Student: The target is adenosylcobinamide kinase from Bacillaceae.

Target sequence: MEGTVTFVSGGARSGKSAFAESRAKVKSSTGKLIYVATAEVVDEEMEDRIIRHRKDRGIEWRTMEAPVHIAGDLMNVEEGSAVLIDCVTIWVSHLMYDEKEDLGMILEKVKELLRIGREKRLQLIFVSNDVNEGTPVQEPSVMEYIRTLQDVHQLLAAKADEAFQVISGIPLSWKEGIG

Starting binder: NKNNMTSKEAFQQYYHKQAVLLAEYMELVKETDPDDSEKREELAEDYYEKRKEIKDEFIEQVLEARKAAAQ

Predicted complex (target, then binder):
């Protein structure tokens, strides 16, 4: 009934996207499911996910390709729909490197999505990579991207109604915190 | 009470601690001569270990919170 925010994170091959799809189906009050693909140029992995979504369950999923302007596209989404944004990692990369947006501008875009989701009673599911794994990098532009993404993750964790970190296909969820 | 952390608080603390640690790491790397590969490797190793400690603590906190709720 009310709009909600779900934050799903994990490593690249953690199963986070499959879990997020499953969660979106549970959260949708209307049965409407929107898959937002954030890649400007769809790579083979994202293309496979998009093709699978169109075939899997058939008419349930609607795909929107929104590498930059997610908020505008959400204005036409039916109230109560579940919207799976796959993924924040790629979206922030586009905003930062293609659109030359700074951290403040990026955070305001995230806040705008959260506001629209509440106003339209959407079930927003954000998927992102946990960037706190792997070999540390020292290339300045990459470190700044990771720093920007960390701040976006902090905002999502603060505003989320529920969060999951998927590890090897197993979701580590926060306990139901009333708040 | 630091022994009664909820899973929600553990998630928020996790992302906060990781962001703070990264900011500290970035400053140390920035202050280090690009050609001092030995020092840069030391910084990366220290950051890697601290990042792992934060994640291990986070996992433990979430598991403890679940265990407490099941009691």
């Amino acid at each position: 009934m009310e709009g909600t925010v779900t934050f799903v994170s994990g490593g690249a091959r953690s199963g986070k996207s499959a879990f997020a799809e499953s969660r979106a189906k549970v959260k949708s009050s209307t049965g409407k499911l929107i898959y937002v693909a954030t890649a400007e140029v769809v790579d083979e992995e994202m293309e496979d996910r998009i093709i699978r979504h169109r075939k899997d369950r058939g008419i349930e999923w609607r795909t929107m390709e929104a590498p930059v302007h997610i908020a505008g596209d959400l204005m036409n989404v039916e109230e109560g729909s579940a919207v799976l944004i796959d993924c924040v990692t790629i979206w922030v990369s586009h905003l930062m490197y293609d659109e030359k947006e700074d951290l403040g501008m990026i955070l305001e875009k995230v806040k705008e999505l959260l506001r629209i989701g509440r106003e339209k009673r959407l079930q927003l599911i954000f998927v992102s990579n946990d960037v706190n794994e792997g070999t540390p990098v020292q290339e300045p532009s990459v470190m700044e991207y990771i720093r920007t993404l960390q701040d976006v993750h902090q905002l999502l964790a603060a505003k989320a109604d529920e969060a999951f970190q998927v590890i090897s296909g197993i979701p580590l969820s926060w306990k139901e915190g009333i708040g | 009470n630091k022994n009664n952390m909820t899973s929600k608080e553990a998630f928020q603390q996790y992302y906060h601690k990781q962001a703070v640690l990264l900011a500290e790491y970035m400053e140390l790397v920035k202050e280090t001569d690009p050609d001092d590969s030995e020092k840069r490797e030391e910084l990366a190793e220290d950051y890697y270990e601290k990042r792992k400690e934060i994640k291990d603590e986070f996992i433990e906190q979430v598991l403890e919170a679940r265990k407490a709720a099941a009691q």

All structures and binding outcomes here are computed predictions, not measurements.

What does editing binder Tyr48 to Gln do?

Tutor: It is predicted to be neutral, so the starting design remains the current lead. Either side chain, on the binder's second helix, rests against target Pro136, suggesting that this contact needs no aromatic ring.

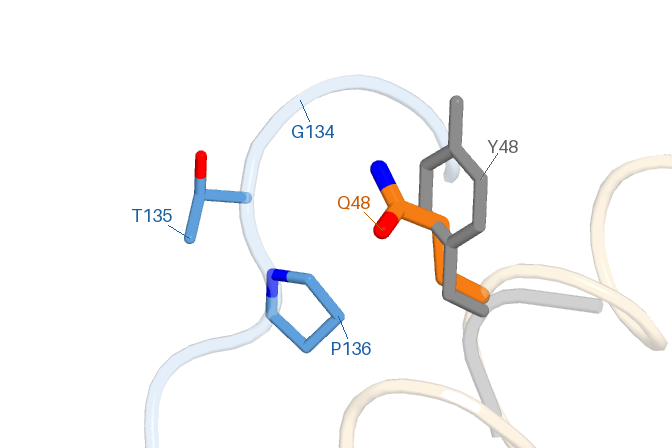
Tyr48 to Gln near target Thr135 and Pro136, with the old side chain gray, the new one orange and target residues blue. Dashes in these pictures mark polar contacts in a single prediction; the text goes by what most predictions agree on, which may be fewer bonds.

Student: And Gln18 to Leu, on the first helix?

Tutor: That is predicted to be deleterious. Leucine still meets target Asn132, but a hydrocarbon may suit this polar neighbor less well. Binder Lys55 also loses its hydrogen bond to target Gln165.

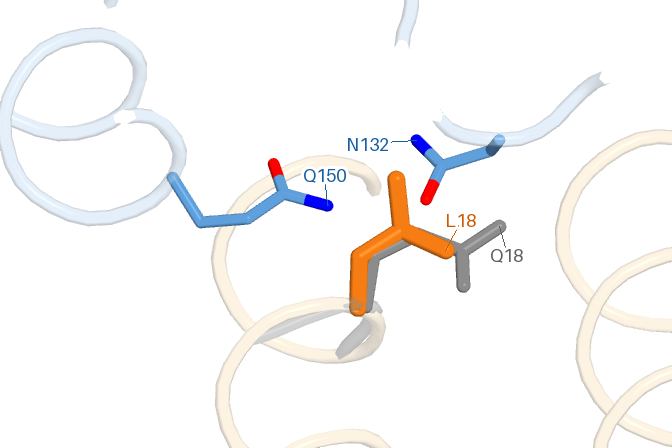
Gln18 to Leu beside target Asn132 and Gln150.

Student: What about Arg51 to Pro with Phe58 to Tyr?

Tutor: The pair is predicted to be strongly deleterious. Binder Arg51 lies against target Asn132 and Glu133 and hydrogen-bonds to the Gly134 backbone; proline hardly reaches that loop and may distort the second helix. Binder Tyr58 trades target Leu172 for a hydrogen bond to Gln165.

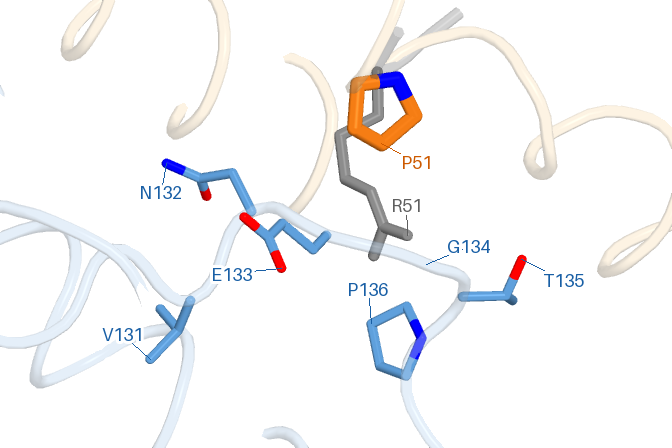
Arg51 to Pro beside target Asn132, Glu133 and Gly134.

Student: Met26 to Arg with Tyr48 to His?

Tutor: The prediction is strongly deleterious. Binder Arg26 forms a salt bridge with target Glu144 but approaches Arg147, which probably repels it. Binder His48 lacks tyrosine's contact with target Pro136, so either edit could be responsible.

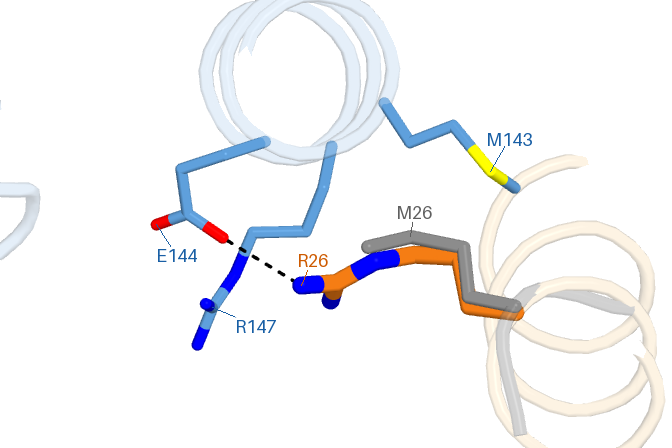
Met26 to Arg among target Met143, Glu144 and Arg147.

Student: How does Ser7 to Lys fare?

Tutor: It is predicted to be neutral and is not kept. Both residues touch target Trp174, and the added charge finds no partner.

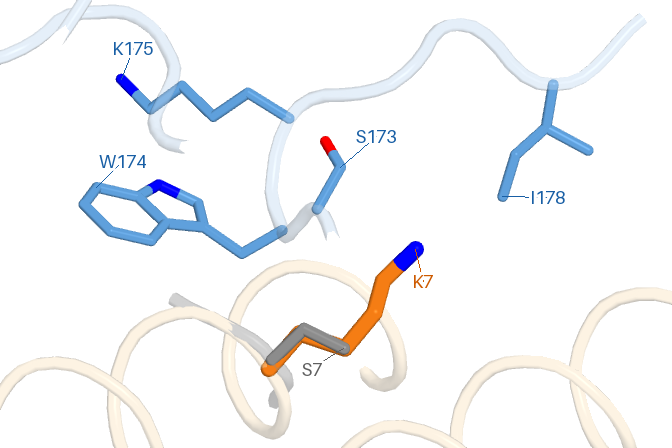
Ser7 to Lys near target Trp174 and Lys175.

Student: Gln12 to Val with Arg66 to Thr?

Tutor: This trial is predicted to be beneficial and becomes the current lead. Binder Val12 gives up glutamine's hydrogen bond to the target Ala157 backbone, and Thr66 loses arginine's faint contacts. Binder Tyr15 gains a hydrogen bond to target Gln165, but the contacts don't clearly explain the improvement.

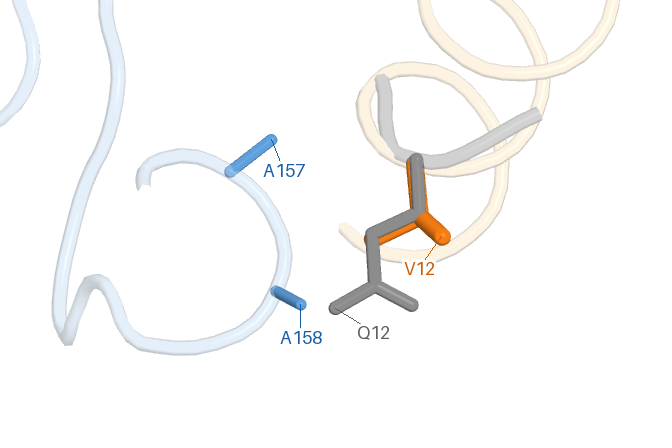
Gln12 to Val beside target Ala157 and Ala158.

Student: Arg40 to Tyr with Ile59 to Val?

Tutor: Together they are predicted to be strongly deleterious. Binder residue 40 keeps its backbone hydrogen bond to target Gln138 but loses the side-chain one. The shorter Val59 still reaches target Leu172 but not Ile167, so both ends of the second helix may loosen.

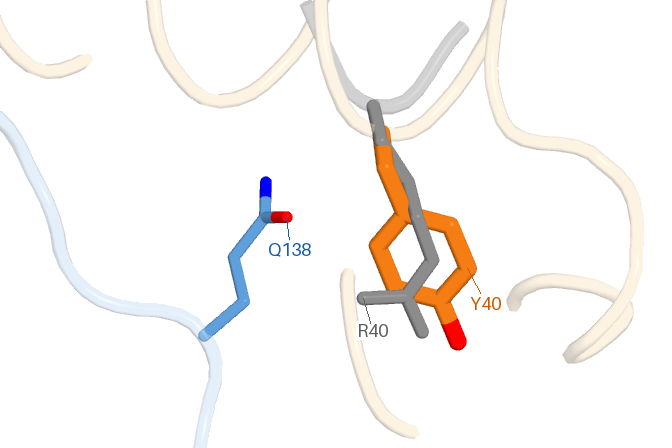
Arg40 to Tyr beside target Gln138.

Student: What happens with Phe11 to Ser and Leu63 to Ser?

Tutor: A deleterious effect is predicted. The binder's Phe11 ring lies across target Ala163, Phe164, Gln165, Ser173 and Trp174, a surface that little serine probably leaves uncovered. Binder Ser63 also loses leucine's contact with target Leu172.

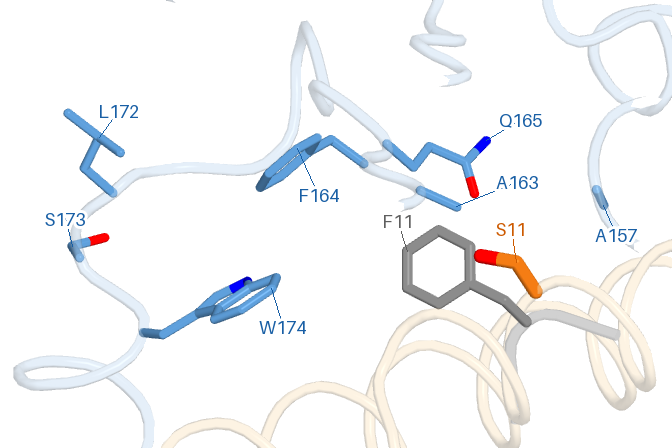
Phe11 to Ser facing target Ala163, Phe164 and Gln165.

Student: Tyr14 to Asp with Met26 to Trp?

Tutor: These are predicted to be strongly deleterious. The variant cannot be placed reliably, so any explanation is tentative. Binder Tyr14 hydrogen-bonds to target Asp130, which could repel an aspartate, while tryptophan may crowd methionine's place against target Met143, Glu144 and Arg147.

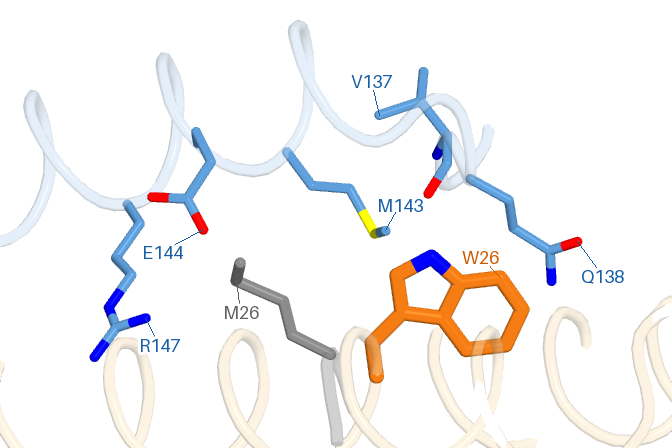
Met26 to Trp, overlaid on the earlier design's pose, near target Met143 and Arg147.

Student: And Phe11 to Ile with Val62 to Ile?

Tutor: That combination is predicted to be strongly deleterious. Binder Ile11 gains target Phe7 but loses Ser173 and Trp174, while residue 62 stays against target Leu172. A branched side chain may substitute poorly for a flat ring, though the trial doesn't separate the edits.

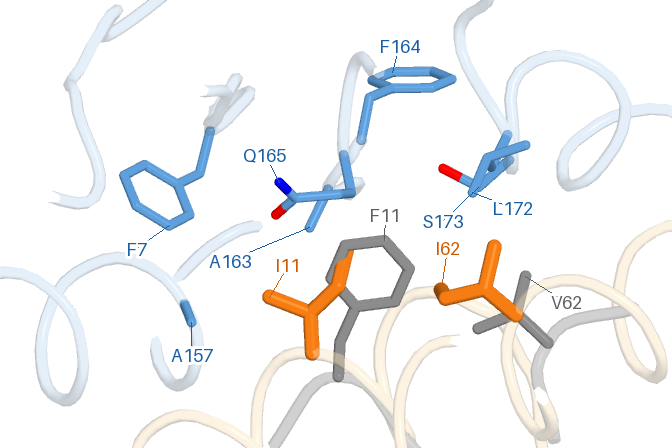
Phe11 to Ile and Val62 to Ile near target Phe7, Phe164 and Leu172.

Student: Gln18 to Tyr with Leu63 to Thr?

Tutor: The predicted effect is strongly deleterious. Binder Tyr18 leaves target Asn132 for Gln150 and a hydrogen bond to the Val131 backbone. Its bulk may disturb binder Tyr14, which loses packing against target Asp130. Binder Thr63 also lets go of target Leu172.

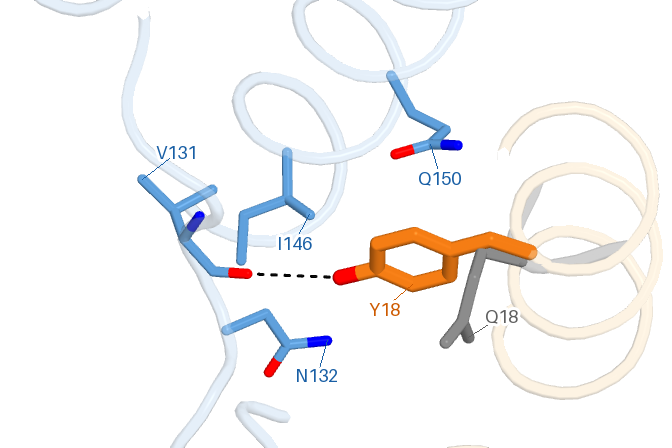
Gln18 to Tyr among target Val131, Asn132 and Gln150.

Student: Phe11 to Ser with Ala19 to Ile?

Tutor: This is predicted to be strongly deleterious, with no dependable model of the complex. Serine removes the ring from the target's strand surface, and isoleucine might be too large where alanine meets target Gln154.

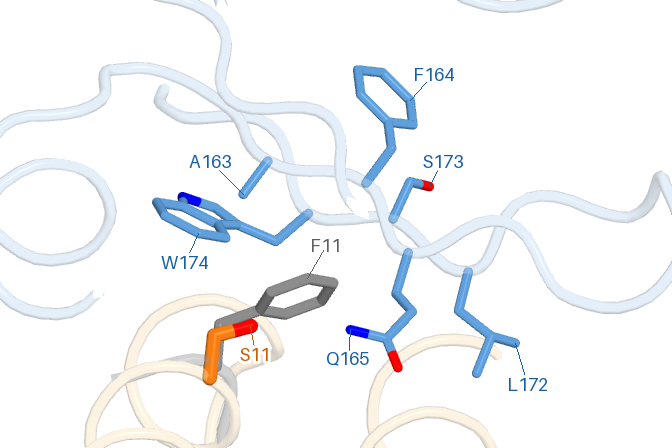
Phe11 to Ser, overlaid on the earlier design's pose, near target Phe164 and Trp174.

Student: How about Phe11 to Leu with Ala44 to Leu?

Tutor: They are predicted to be strongly deleterious. Binder Leu11 gains target Phe7 and Ala157 but retains only Gln165 of the ring's partners, hinting that hydrophobicity alone is insufficient. Binder Leu44 reaches beyond target Pro136 to Gln138 and might crowd that loop.

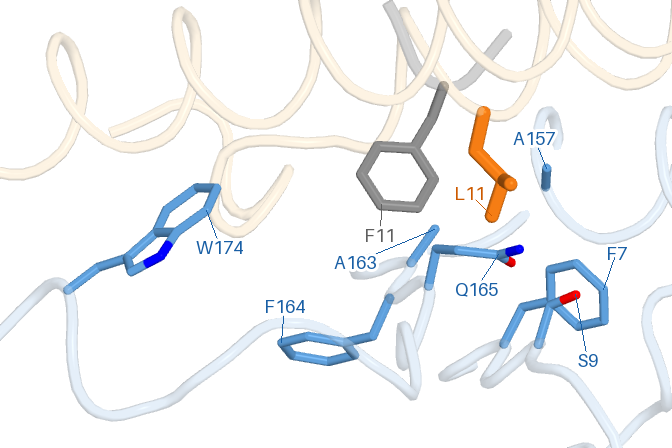
Phe11 to Leu near target Phe7, Ala157 and Gln165.

Student: And Phe11 to Tyr alone?

Tutor: It is predicted to be deleterious. Tyrosine preserves most ring contacts and adds hydrogen bonds to the backbone of target Gln165 and Leu172, while binder Tyr15 loses its bond to Gln165. The new bonds may not repay the cost of taking a hydroxyl out of water.

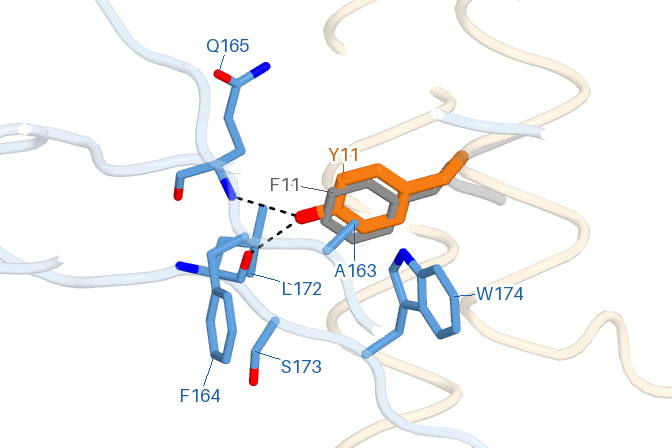
Phe11 to Tyr beside target Gln165 and Leu172.

Student: What if Ser7 to Gly accompanies Phe11 to Tyr?

Tutor: The prediction is again deleterious. Tyrosine behaves as before, and glycine only grazes target Trp174, where serine rests. Since tyrosine alone fares similarly, glycine need not be the cause.

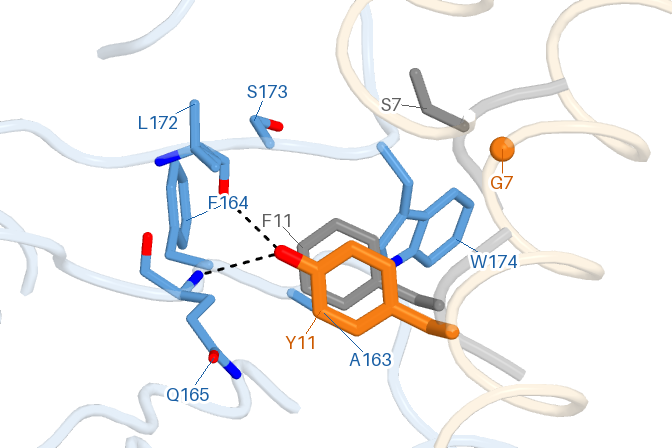
Phe11 to Tyr and Ser7 to Gly near target Gln165 and Trp174.

Student: Tyr14 to His with Phe58 to Leu?

Tutor: This pair is predicted to be deleterious. Histidine loses tyrosine's hydrogen bond and packing with target Asp130, and leucine loses phenylalanine's contact with target Gln165. Both replacements may simply be too short.

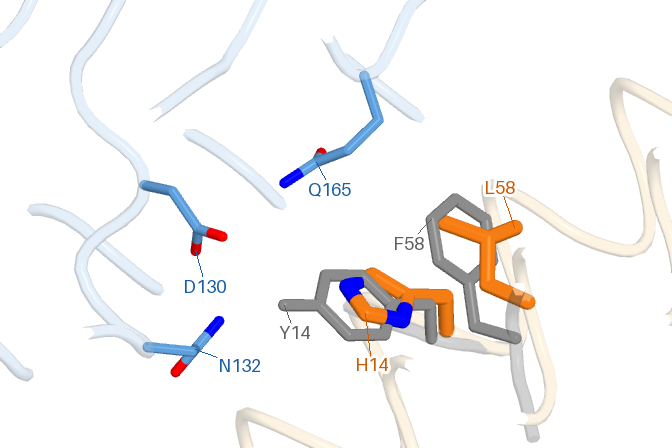
Tyr14 to His and Phe58 to Leu near target Asp130, Asn132 and Gln165.

Student: Ser7 to Ala with Ala23 to Asp?

Tutor: Together they are predicted to be beneficial, and both join the current lead. Binder residue 23, previously without a stable contact, now forms a salt bridge with target Arg147. Binder Ala7 still touches target Trp174 and may favor the helix. Charge pairing is a plausible reason, but neither edit is tested alone.

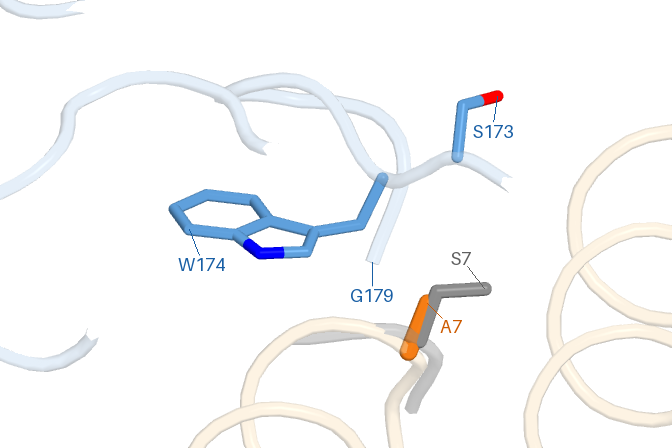
Ser7 to Ala beside target Ser173 and Trp174.

Student: What does Leu22 to Ile do?

Tutor: It is predicted to be beneficial and is carried forward. Isoleucine keeps target Ile146 and Arg147 and adds Met143, so branching nearer the backbone may fit this target helix better. Elsewhere, binder Lys8 gains hydrogen bonds to the backbone of target Ala158 and Ala160, though some contacts lapse, including binder Tyr25 against target Pro136.

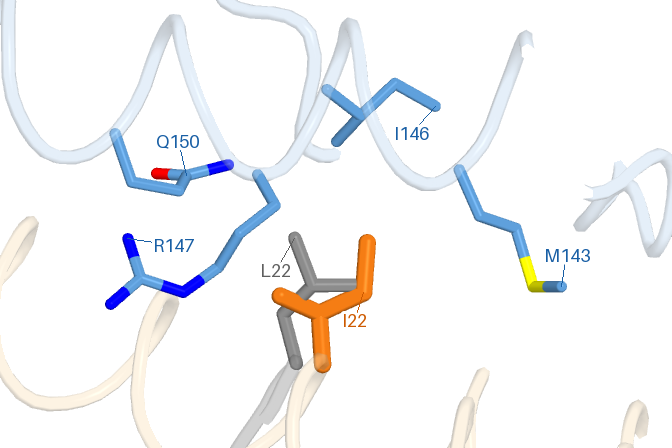
Leu22 to Ile among target Met143, Ile146 and Arg147.

Student: Which design is best overall?

Tutor: The one carrying Ser7 to Ala, Gln12 to Val, Leu22 to Ile, Ala23 to Asp and Arg66 to Thr, a set predicted to be strongly beneficial relative to the start.

Final binder: NKNNMTAKEAFVQYYHKQAVLIDEYMELVKETDPDDSEKREELAEDYYEKRKEIKDEFIEQVLEATKAAAQ

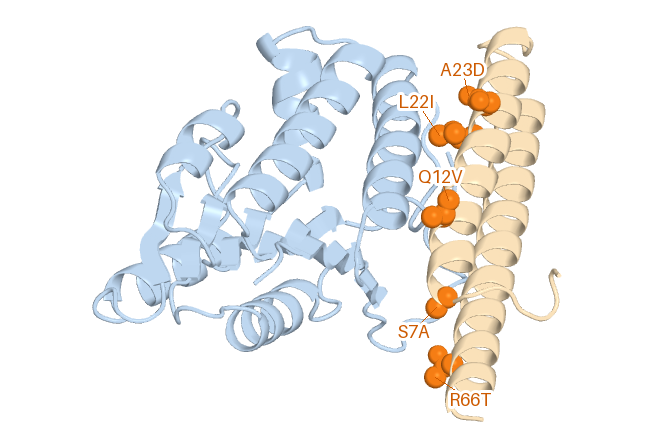
The final complex, with the target pale blue, the binder pale orange and side chains that differ from the start as orange spheres.

Student: So what does this target want from a binder?

Tutor: On the binder's first helix, the predictions favor aromatic rings: Phe11 across target Ala163, Phe164 and Gln165, Tyr14 hydrogen-bonding to target Asp130, and the unedited Tyr15 against target Phe7 and His153. They prefer polar Gln18 beside target Asn132, hydrophobic Ile22 and Met26 against target Met143 and Arg147, and probably acidic Asp23 opposite that arginine.

On the second helix, they favor keeping Arg40 and Arg51 to hydrogen-bond with the target loop from Asn132 to Gln138, and hydrophobic Phe58 and Ile59 against target Gln165 and Ile167. Binder positions 7 and 48 allow some variation.

The predictions argue against replacing binder Phe11, even with tyrosine, or putting leucine at 18. Less certainly, because the edits come in pairs, they disfavor proline at 51, arginine or tryptophan at 26, shorter side chains at 14, and extra bulk at 18, 19 or 44.